# Antibody replacements against a DUF2969 protein

The target is a DUF2969 domain-containing protein from Liquorilactobacillus: MSKKEKNIEVVEEEKSLNGQTILELKIAEKILGQIIPDGQRFQAVFPDKSIFRTVSQKEAVNLLLRNYHLHRLD

The starting antibody Fv, numbered sequentially along each chain: VH: QVQLQESGPGLVKPSETLSLTCAVSGHRLSIWVKWGWIRQPPGRGLEWIGSISNTGFTYTNPSLKSRATISVDTSKNQFSLKLNSVTAADTAVYYCARTNKVLETFAYWGQGTLVTVSS VL: DIQLTQSPSFLSASVGDRVTIICRASQGRIEDTAWYQQKPGKAPKLLIYAAFYHNSGVPSRFSGSGSGTEFTLTISSLQPEDFATYYCQQDYDYPITFGQGTKVEIK

The two are predicted to dock like this:
Amino acid sequence: MSKKEKNIEVVEEEKSLNGQTILELKIAEKILGQIIPDGQRFQAVFPDKSIFRTVSQKEAVNLLLRNYHLHRLD
Amino acid sequence: QVQLQESGPGLVKPSETLSLTCAVSGHRLSIWVKWGWIRQPPGRGLEWIGSISNTGFTYTNPSLKSRATISVDTSKNQFSLKLNSVTAADTAVYYCARTNKVLETFAYWGQGTLVTVSS
Amino acid sequence: DIQLTQSPSFLSASVGDRVTIICRASQGRIEDTAWYQQKPGKAPKLLIYAAFYHNSGVPSRFSGSGSGTEFTLTISSLQPEDFATYYCQQDYDYPITFGQGTKVEIK
């Protein structure tokens, strides 16, 4: 059995923070970060609490997924 | 569990308006997803018609923008497509779909409804 | 419009074969991509998004890879239920577009 045939599923959990819905992304219980609406923009919040503002939800998601991909070690 | 179901007439005469409704069940309202219409002519590939957010912002394929109107009724958990001035080229299976919460990739699809444009 | 070109358009394969389908985008990035499977008379089913990530319930024999504007779908060991047409998609820029499809047939 190949160890490289492991699925990579992103869990997309909506949470409430101060009455506002946020989106938390996880893979295999590892938190990738959160996405928080900020008016017409979004914040990508990394596990180390660093924050990047983006103009779109897609870009905030891409920052978290790209970080996971670049640092993915078995 | 999210389920989507298309409804509307299966036969439409040329020059008339194609009108479809997608009923959505098994979900909570979410600002993180979009609702889309995709069509597939018989034996051909997929064509994105447009998407709409739950707040009513629409994104429509420029090839159809003059004829296509997409709307959403969040109180009924429904969204709709109207396509004006149809021709035989609009004969296709029409799918409604919902994105996942991370990208504009369609994780949930209705079963599709064939709409035939014929005299 | 971003054009997606799939290679091959057809392939004939046996159960147990390793199958690779390639999609090339005229522009964009692999984070804004997806792969779908469609069987006759059925709606498309999302397999892989953002080049690498599995939709829920997708068998582990399906995997994705890519770099730049080229991305691939691989089926490590083809099963009888995998004979279908496969489509790539991009969402880097509107309009959302799909590849022309790759029909995988039994040999």
């Amino acid at each position: 059995m190949s160890k490289k045939e492991k699925n990579i599923e992103v869990v997309e959990e909506e949470k409430s923070l101060n009455g506002q819905t946020i989106l938390e992304l996880k893979i295999a219980e590892k938190i990738l970060g959160q996405i928080i609406p900020d008016g017409q923009r979004f914040q990508a919040v990394f596990p180390d609490k660093s924050i990047f503002r983006t103009v779109s939800q897609k870009e905030a998601v891409n920052l978290l997924l790209r970080n996971y991909h670049l640092h993915r070690l078995d | 569990q999210v389920q989507l179901q298309e409804s509307g007439p299966g036969l439409v005469k040329p020059s008339e308006t194609l009108s479809l409704t997608c009923a959505v069940s098994g979900h909570r309202l979410s600002i993180w997803v979009k609702w889309g219409w995709i069509r597939q002519p018989p034996g051909r590939g997929l064509e994105w018609i447009g998407s709409i957010s739950n707040t009513g912002f629409t994104y429509t394929n420029p090839s159809l923008k003059s004829r296509a109107t997409i709307s959403v009724d969040t109180s009924k958990n429904q969204f709709s497509l109207k396509l004006n001035s149809v021709t035989a080229a609009d004969t296709a299976v029409y799918y409604c779909a919902r994105t996942n919460k991370v990208l504009e990739t369609f994780a949930y699809w209705g079963q599709g409804t064939l709409v035939t444009v014929s005299s | 419009d971003i054009q997606l070109t799939q290679s091959p358009s057809f392939l004939s394969a046996s159960v147990g074969d390793r199958v690779t389908i390639i999609c090339r985008a005229s522009q964009g990035r692999i984070e804004d991509t997806a792969w779908y499977q469609q069987k006759p008379g059925k709606a498309p089913k999302l397999l892989i998004y953002a080049a690498f990530y599995h939709n829920s319930g997708v068998p582990s024999r399906f995997s994705g890879s890519g770099s730049g504007t080229e991305f691939t779908l691989t089926i490590s060991s083809l099963q009888p239920e995998d004979f279908a047409t496969y489509y790539c998609q991009q969402d880097y820029d509107y309009p959302i577009t799909f590849g022309q499809g790759t029909k995988v047939e039994i040999k």

All structures and binding changes here are computed by a model that judges each variant's interface; none is measured.

## The heavy-chain loops and their light-chain neighbours

Q: Round 1 begins with the starting design as the template, the best design so far. What does heavy-chain tryptophan 32 to phenylalanine do?

A: It is predicted to be harmless, and the template stays. Trp32, in CDR-H1, lies against target Glu14, Ile22, Leu23, Ile35, Pro37, Phe42 and Gln57. The smaller ring gives up Ile35, Phe42 and the hydrogen bond to target Thr21, and heavy-chain Ile31 also leaves Thr21. Phe32 touches Thr21 itself and keeps the backbone bond to Gln57, so it probably covers enough of this largely nonpolar patch.

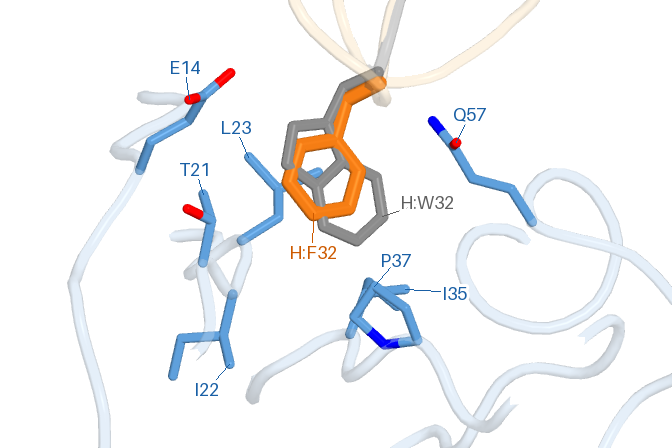
Heavy-chain tryptophan 32 to phenylalanine near target Thr21, Leu23 and Ile35, with the old side chain gray, the new one orange and target residues blue. Each close-up shows one of several predicted models, with close polar atoms joined by dashes; a bond that most other predictions lack is treated as absent in the text.

Q: Round 2 pairs heavy-chain lysine 101 to serine with light-chain aspartate 32 to glutamine. How does it fare?

A: The variant is a poorer predicted binder and is dropped. Lys101, in CDR-H3, lies along target Glu12, Glu14 and Leu23 and forms a salt bridge with Glu14; serine offers only a hydrogen bond to Glu12. On the light chain, Gln32 touches target Asn62 but lacks the aspartate's salt bridge to target Lys58. Either loss could contribute.

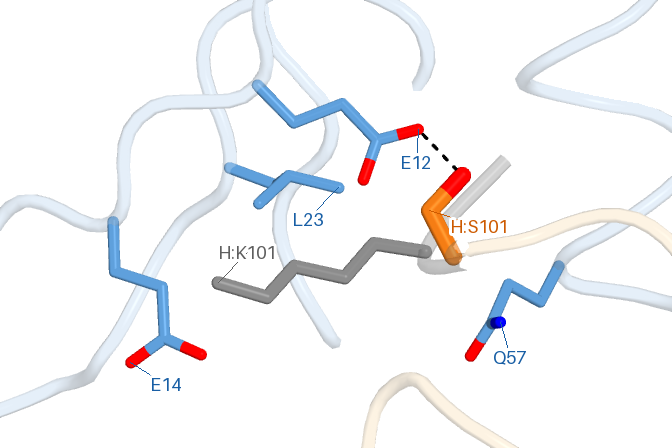
Heavy-chain lysine 101 to serine, with target Glu12, Glu14, Leu23 and Gln57.

Q: What comes of heavy-chain asparagine 100 to aspartate in round 3?

A: It is predicted to be very harmful and is rejected. Asn100 only grazes target Glu12, yet with aspartate the model cannot place the antibody reliably. Because the side chains are nearly the same size, repulsion between the new negative charge and Glu12 is the likely cause.

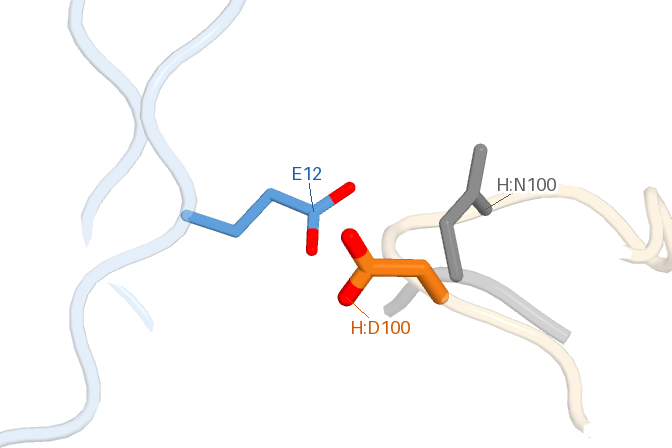
Heavy-chain asparagine 100 to aspartate beside target Glu12, overlaid on the template's pose.

Q: Round 4 combines heavy-chain lysine 101 to arginine, light-chain tyrosine 49 to phenylalanine and light-chain tyrosine 92 to leucine. What follows?

A: The set is predicted to be harmless but brings no gain, so the template stands. Arg101 preserves the lysine's contacts and adds a salt bridge to target Glu12. Phe49 still rests on target Val10, and Leu92 keeps the backbone bond to target Lys58, although light-chain Asp32 loses hold of that lysine. Retaining each residue's main role may explain the tolerance.

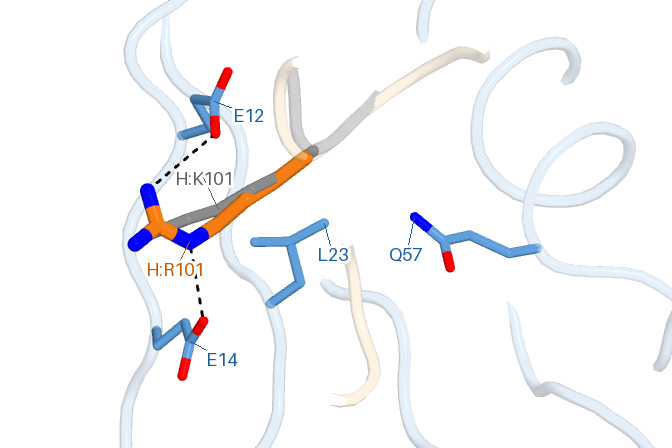
Heavy-chain lysine 101 to arginine, with target Glu12, Glu14, Leu23 and Gln57.

## CDR-L2 and the loops facing the target helix

Q: In round 5, what is the effect of light-chain tyrosine 53 to aspartate with light-chain aspartate 91 to glutamate?

A: This is a far poorer predicted binder, with no dependable docking, and it is discarded. Tyr53 nestles among target Ile8, Val10, Ile27, Leu65 and Tyr68 and hydrogen-bonds to the Leu65 backbone. A short, charged group would suit that greasy site badly. Glu91 also lengthens a side chain paired with target Lys58, however, so the blame cannot be separated.

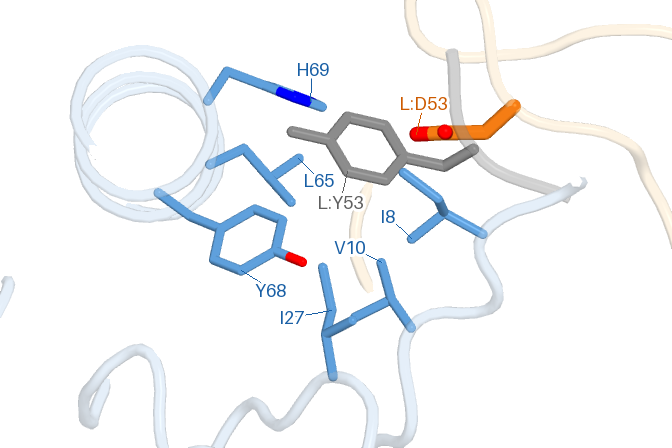
Light-chain tyrosine 53 to aspartate among target Ile8, Val10, Ile27, Leu65 and Tyr68.

Q: Round 6 changes light-chain histidine 54 to proline. What happens?

A: The replacement is predicted to be strongly harmful and is left behind. His54 touches target Asn7 and bonds to the backbone of target Ile8 through both its backbone and its side chain. Proline, which has no backbone NH to donate, merely leans on Ile8. Neighbouring Tyr53 also loses target Tyr68 and its bond to Leu65, suggesting that the loop is disturbed.

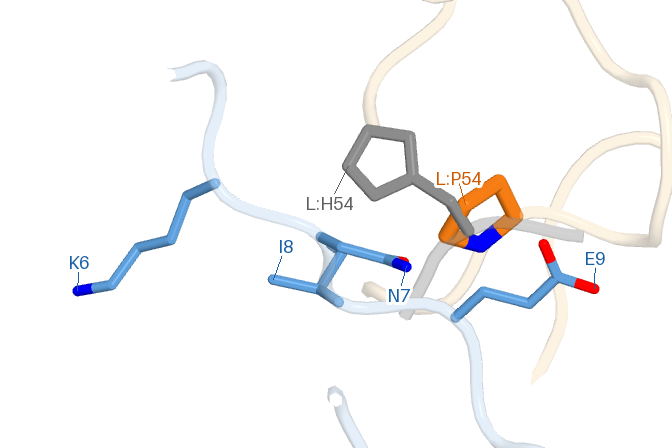
Light-chain histidine 54 to proline, beside target Lys6, Asn7, Ile8 and Glu9.

Q: How do heavy-chain isoleucine 31 to leucine and heavy-chain leucine 103 to phenylalanine perform in round 7?

A: Predicted binding is about the same, and neither is kept. Leu103 touches target Lys58, while Phe103 extends along the helix to Val61, Asn62 and Leu65. Meanwhile Leu31 leaves target Thr21, heavy-chain Trp32 loses its bond there, and light-chain Phe52 and Tyr53 lose some grip on the helix. Gains and losses may cancel.

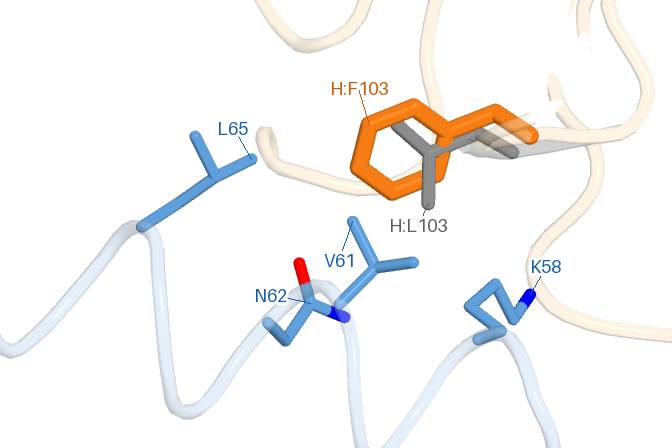
Heavy-chain leucine 103 to phenylalanine, facing target Lys58, Val61, Asn62 and Leu65.

Q: What about light-chain serine 56 to aspartate in round 8?

A: The result is a much poorer predicted binder, and the template is unchanged. Ser56 just brushes target Glu9, and the variant has no trustworthy modelled position. As in round 3, an acid placed beside a glutamate probably repels it.

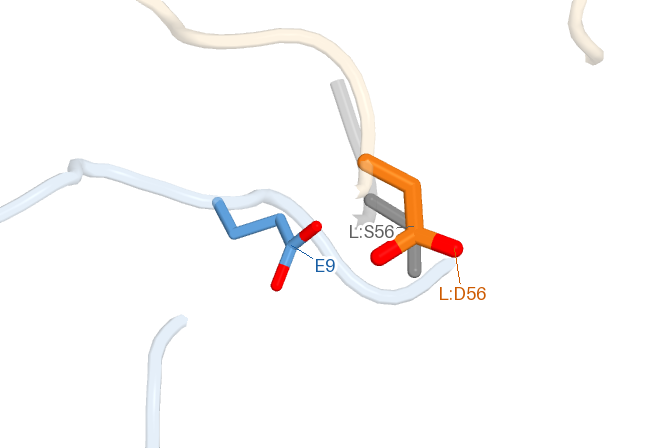
Light-chain serine 56 to aspartate next to target Glu9.

## CDR-H3, CDR-H1 and the interface rim

Q: Round 9 takes heavy-chain leucine 103 to serine. What is the result?

A: This variant is a better predicted binder and becomes the template. Serine gives up the leucine's contact with target Lys58 and makes no lasting one of its own. On the light chain, Glu31 gains target Asn62, Tyr49 bonds to the backbone of target Val10, and the Ser60 backbone bonds to target Asn7, while Phe52 and Tyr53 lose some helix contacts. The antibody may settle differently, but the contacts do not clearly explain the gain.

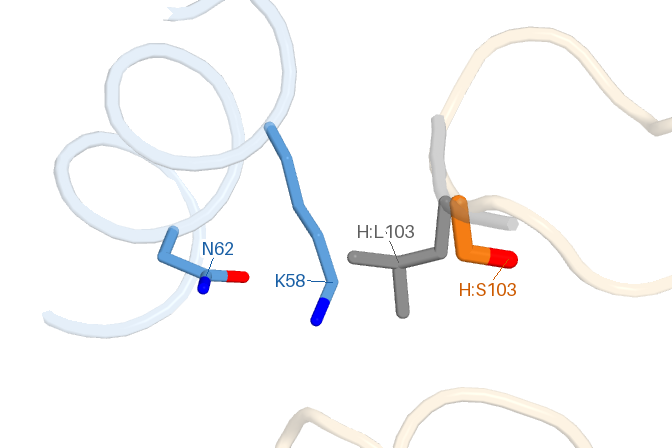
Heavy-chain leucine 103 to serine, near target Lys58 and Asn62.

Q: In round 10, how does heavy-chain tryptophan 32 to tyrosine fare alongside light-chain aspartate 91 to leucine?

A: The pair is predicted to be harmful and is not adopted. Tyr32 bonds to the backbones of target Leu23 and Ile35 but loses Pro37, Phe42 and the bond to Thr21. Leu91 keeps the backbone bond to target Lys58 without the salt bridge, and light-chain Tyr49 leaves target Val10. Neither replacement is tested alone, so the cause remains open.

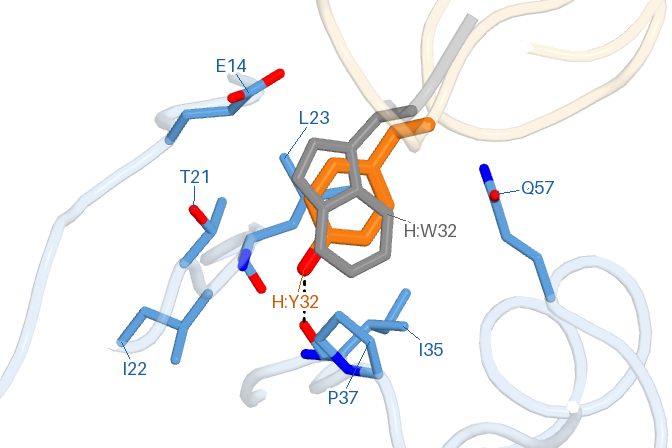
Heavy-chain tryptophan 32 to tyrosine, with target Thr21, Leu23, Ile35 and Pro37.

Q: And heavy-chain tryptophan 32 to lysine, in round 11?

A: Lysine makes a far poorer predicted binder that the model cannot dock with confidence, so Trp32 stays. A flexible, charged chain presumably cannot stand in for a broad ring against target Ile22, Leu23 and Ile35, even with Glu14 nearby.

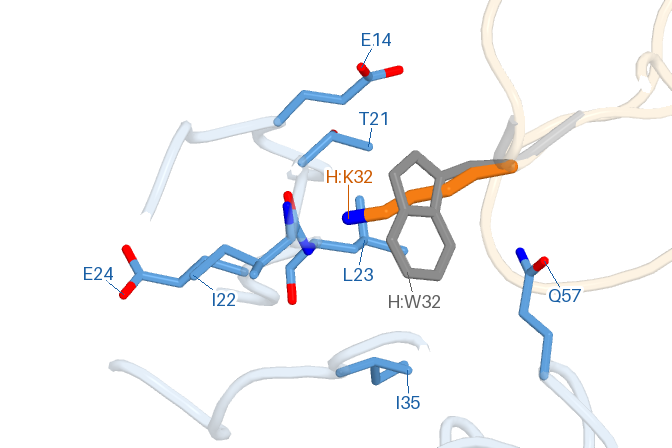
Heavy-chain tryptophan 32 to lysine, overlaid on the template's pose near target Glu14, Ile22, Leu23 and Ile35.

Q: Round 12 tries light-chain serine 56 to arginine. How does it compare?

A: It is predicted to be harmless and does not displace the template. Like serine, arginine only skims target Glu9 and forms no salt bridge. Together with round 8, this suggests a position that penalizes negative charge without rewarding positive charge.

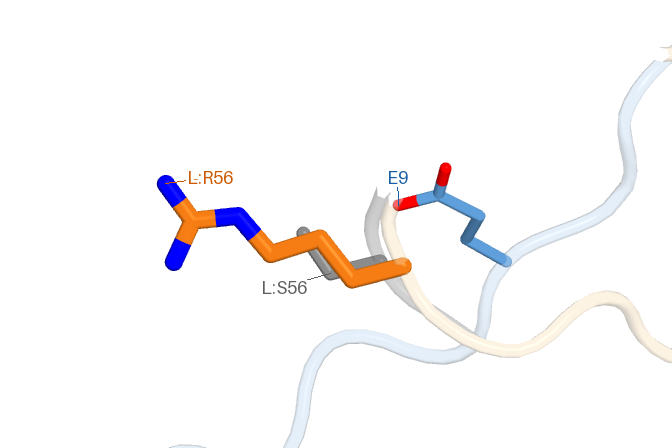
Light-chain serine 56 to arginine next to target Glu9.

Q: Round 13 repeats heavy-chain tryptophan 32 to phenylalanine, now with heavy-chain Ser103 present. What happens?

A: The variant is neither a better nor a poorer predicted binder, and tryptophan is retained. Phe32 again loses target Ile35, Phe42 and the Thr21 hydrogen bond while holding Ile22, Leu23 and Pro37, which appears sufficient.

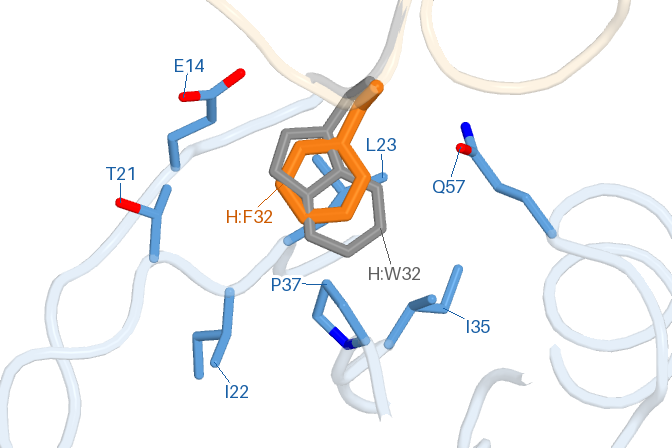
Heavy-chain tryptophan 32 to phenylalanine, beside target Ile22, Leu23, Ile35 and Pro37.

## Charged and aromatic sites on both chains

Q: What do heavy-chain asparagine 100 to lysine and light-chain tyrosine 92 to aspartate do in round 14?

A: Together they are predicted to be helpful, and both enter the template. Where Asn100 hardly reached target Glu12, Lys100 lies against it and forms a salt bridge, and the heavy-chain Val102 backbone now bonds to it too. Asp92, like the tyrosine, only grazes target Lys58, and light-chain Arg29 no longer sits close to the like-charged target Arg66. Charge matching at position 100 would fit round 3, though this pair does not isolate it.

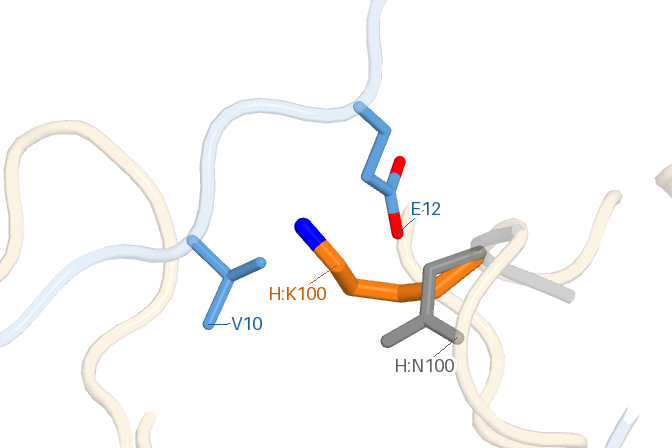
Heavy-chain asparagine 100 to lysine, with target Val10 and Glu12.

Q: Round 15 applies heavy-chain tryptophan 32 to phenylalanine to this template. How does it do?

A: Once more it is predicted to be harmless, and it is not carried forward. Phe32 keeps its backbone bond to target Gln57 and touches Thr21, which heavy-chain Ile31 releases. The tryptophan's hydrogen bond to Thr21 seems dispensable.

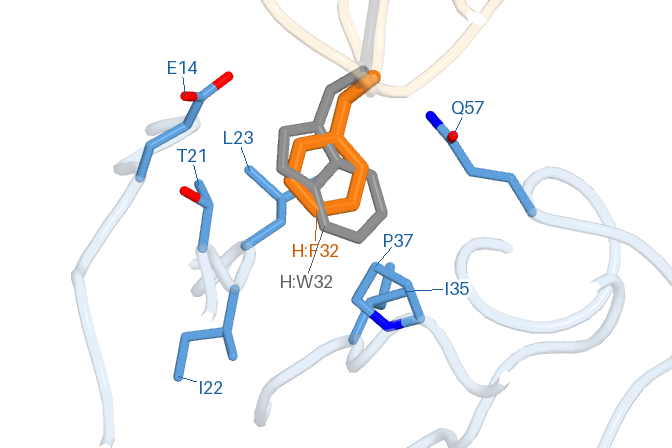
Heavy-chain tryptophan 32 to phenylalanine, with target Glu14, Thr21 and Gln57.

Q: Round 16 brings heavy-chain serine 30 to glycine, heavy-chain isoleucine 31 to threonine and light-chain tyrosine 53 to glycine. What is the outcome?

A: The combination is predicted to be severely harmful and is set aside. Gly30 loses the hydrogen bond to target Glu14, and Thr31 no longer rests on target Thr21. Tyr53, which here contacts target Ile8, Val10, Leu65 and His69, gives way to a glycine that scarcely reaches Ile8. Emptying that site is a plausible cause, but the heavy-chain losses may share in it.

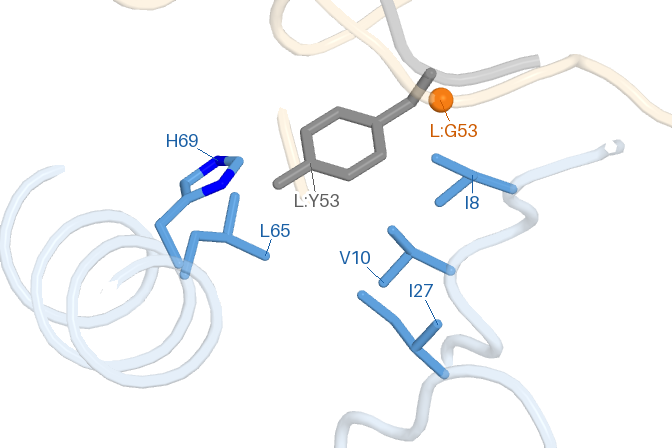
Light-chain tyrosine 53 to glycine, amid target Ile8, Val10, Leu65 and His69.

Q: In round 17, what follows from heavy-chain leucine 29 to methionine, light-chain aspartate 32 to phenylalanine and light-chain aspartate 91 to tyrosine?

A: The trio yields a better predicted binder, and all three are kept. Both aspartates give up salt bridges to target Lys58, but Phe32 lies against Lys58 and Asn62, and Tyr91 preserves the backbone bond to Lys58. Light-chain Arg29 gains a salt bridge to target Glu59, and light-chain Tyr53 recovers target Ile27 and its bond to Leu65. Heavy-chain position 29 has no stable target contact before or after. Aromatic cover may suit the lysine's long hydrocarbon stem, though no single replacement can be credited.

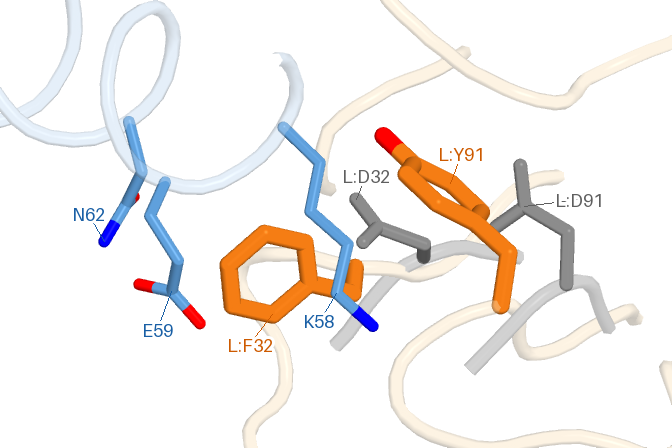
Light-chain aspartate 32 to phenylalanine and aspartate 91 to tyrosine, with target Lys58, Glu59 and Asn62.

## What the target wants

The best design carries heavy-chain Met29, Lys100 and Ser103 and light-chain Phe32, Tyr91 and Asp92. It is a far better predicted binder than the start, and its interface is modelled with confidence.

Its sequence: VH: QVQLQESGPGLVKPSETLSLTCAVSGHRMSIWVKWGWIRQPPGRGLEWIGSISNTGFTYTNPSLKSRATISVDTSKNQFSLKLNSVTAADTAVYYCARTKKVSETFAYWGQGTLVTVSS VL: DIQLTQSPSFLSASVGDRVTIICRASQGRIEFTAWYQQKPGKAPKLLIYAAFYHNSGVPSRFSGSGSGTEFTLTISSLQPEDFATYYCQQYDDYPITFGQGTKVEIK

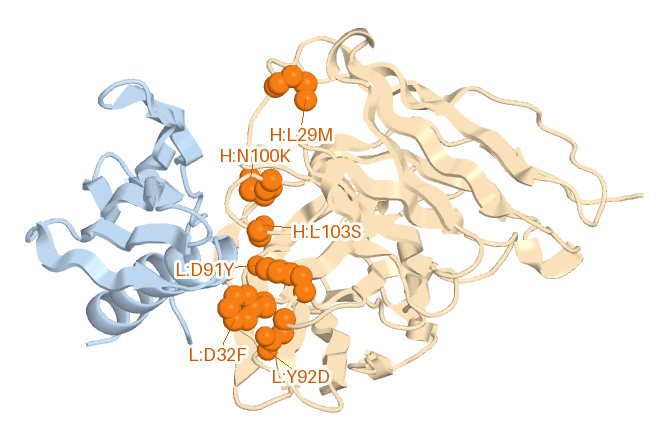
The final complex, with the target pale blue, the antibody pale orange and side chains that differ from the start as orange spheres.

On the heavy chain, the predictions favor tryptophan or phenylalanine at position 32, over the patch around target Leu23. They favor long, positive side chains at 100 and 101, facing target Glu12 and Glu14, and serine over leucine at 103.

On the light chain, they favor keeping Tyr53 among target Ile8, Val10 and Leu65, and His54 bonded to the Ile8 backbone. Around target Lys58, the preferred arrangement has aromatic rings at 32 and 91, with Asp92 supplying a salt bridge in the final model, although these were tested only in combinations.

The predictions argue against aspartate at heavy-chain 100 or light-chain 56, lysine at heavy-chain 32 and proline at light-chain 54. With less certainty, because other replacements came along, they also disfavor shortening heavy-chain Lys101 or removing the ring of light-chain Tyr53.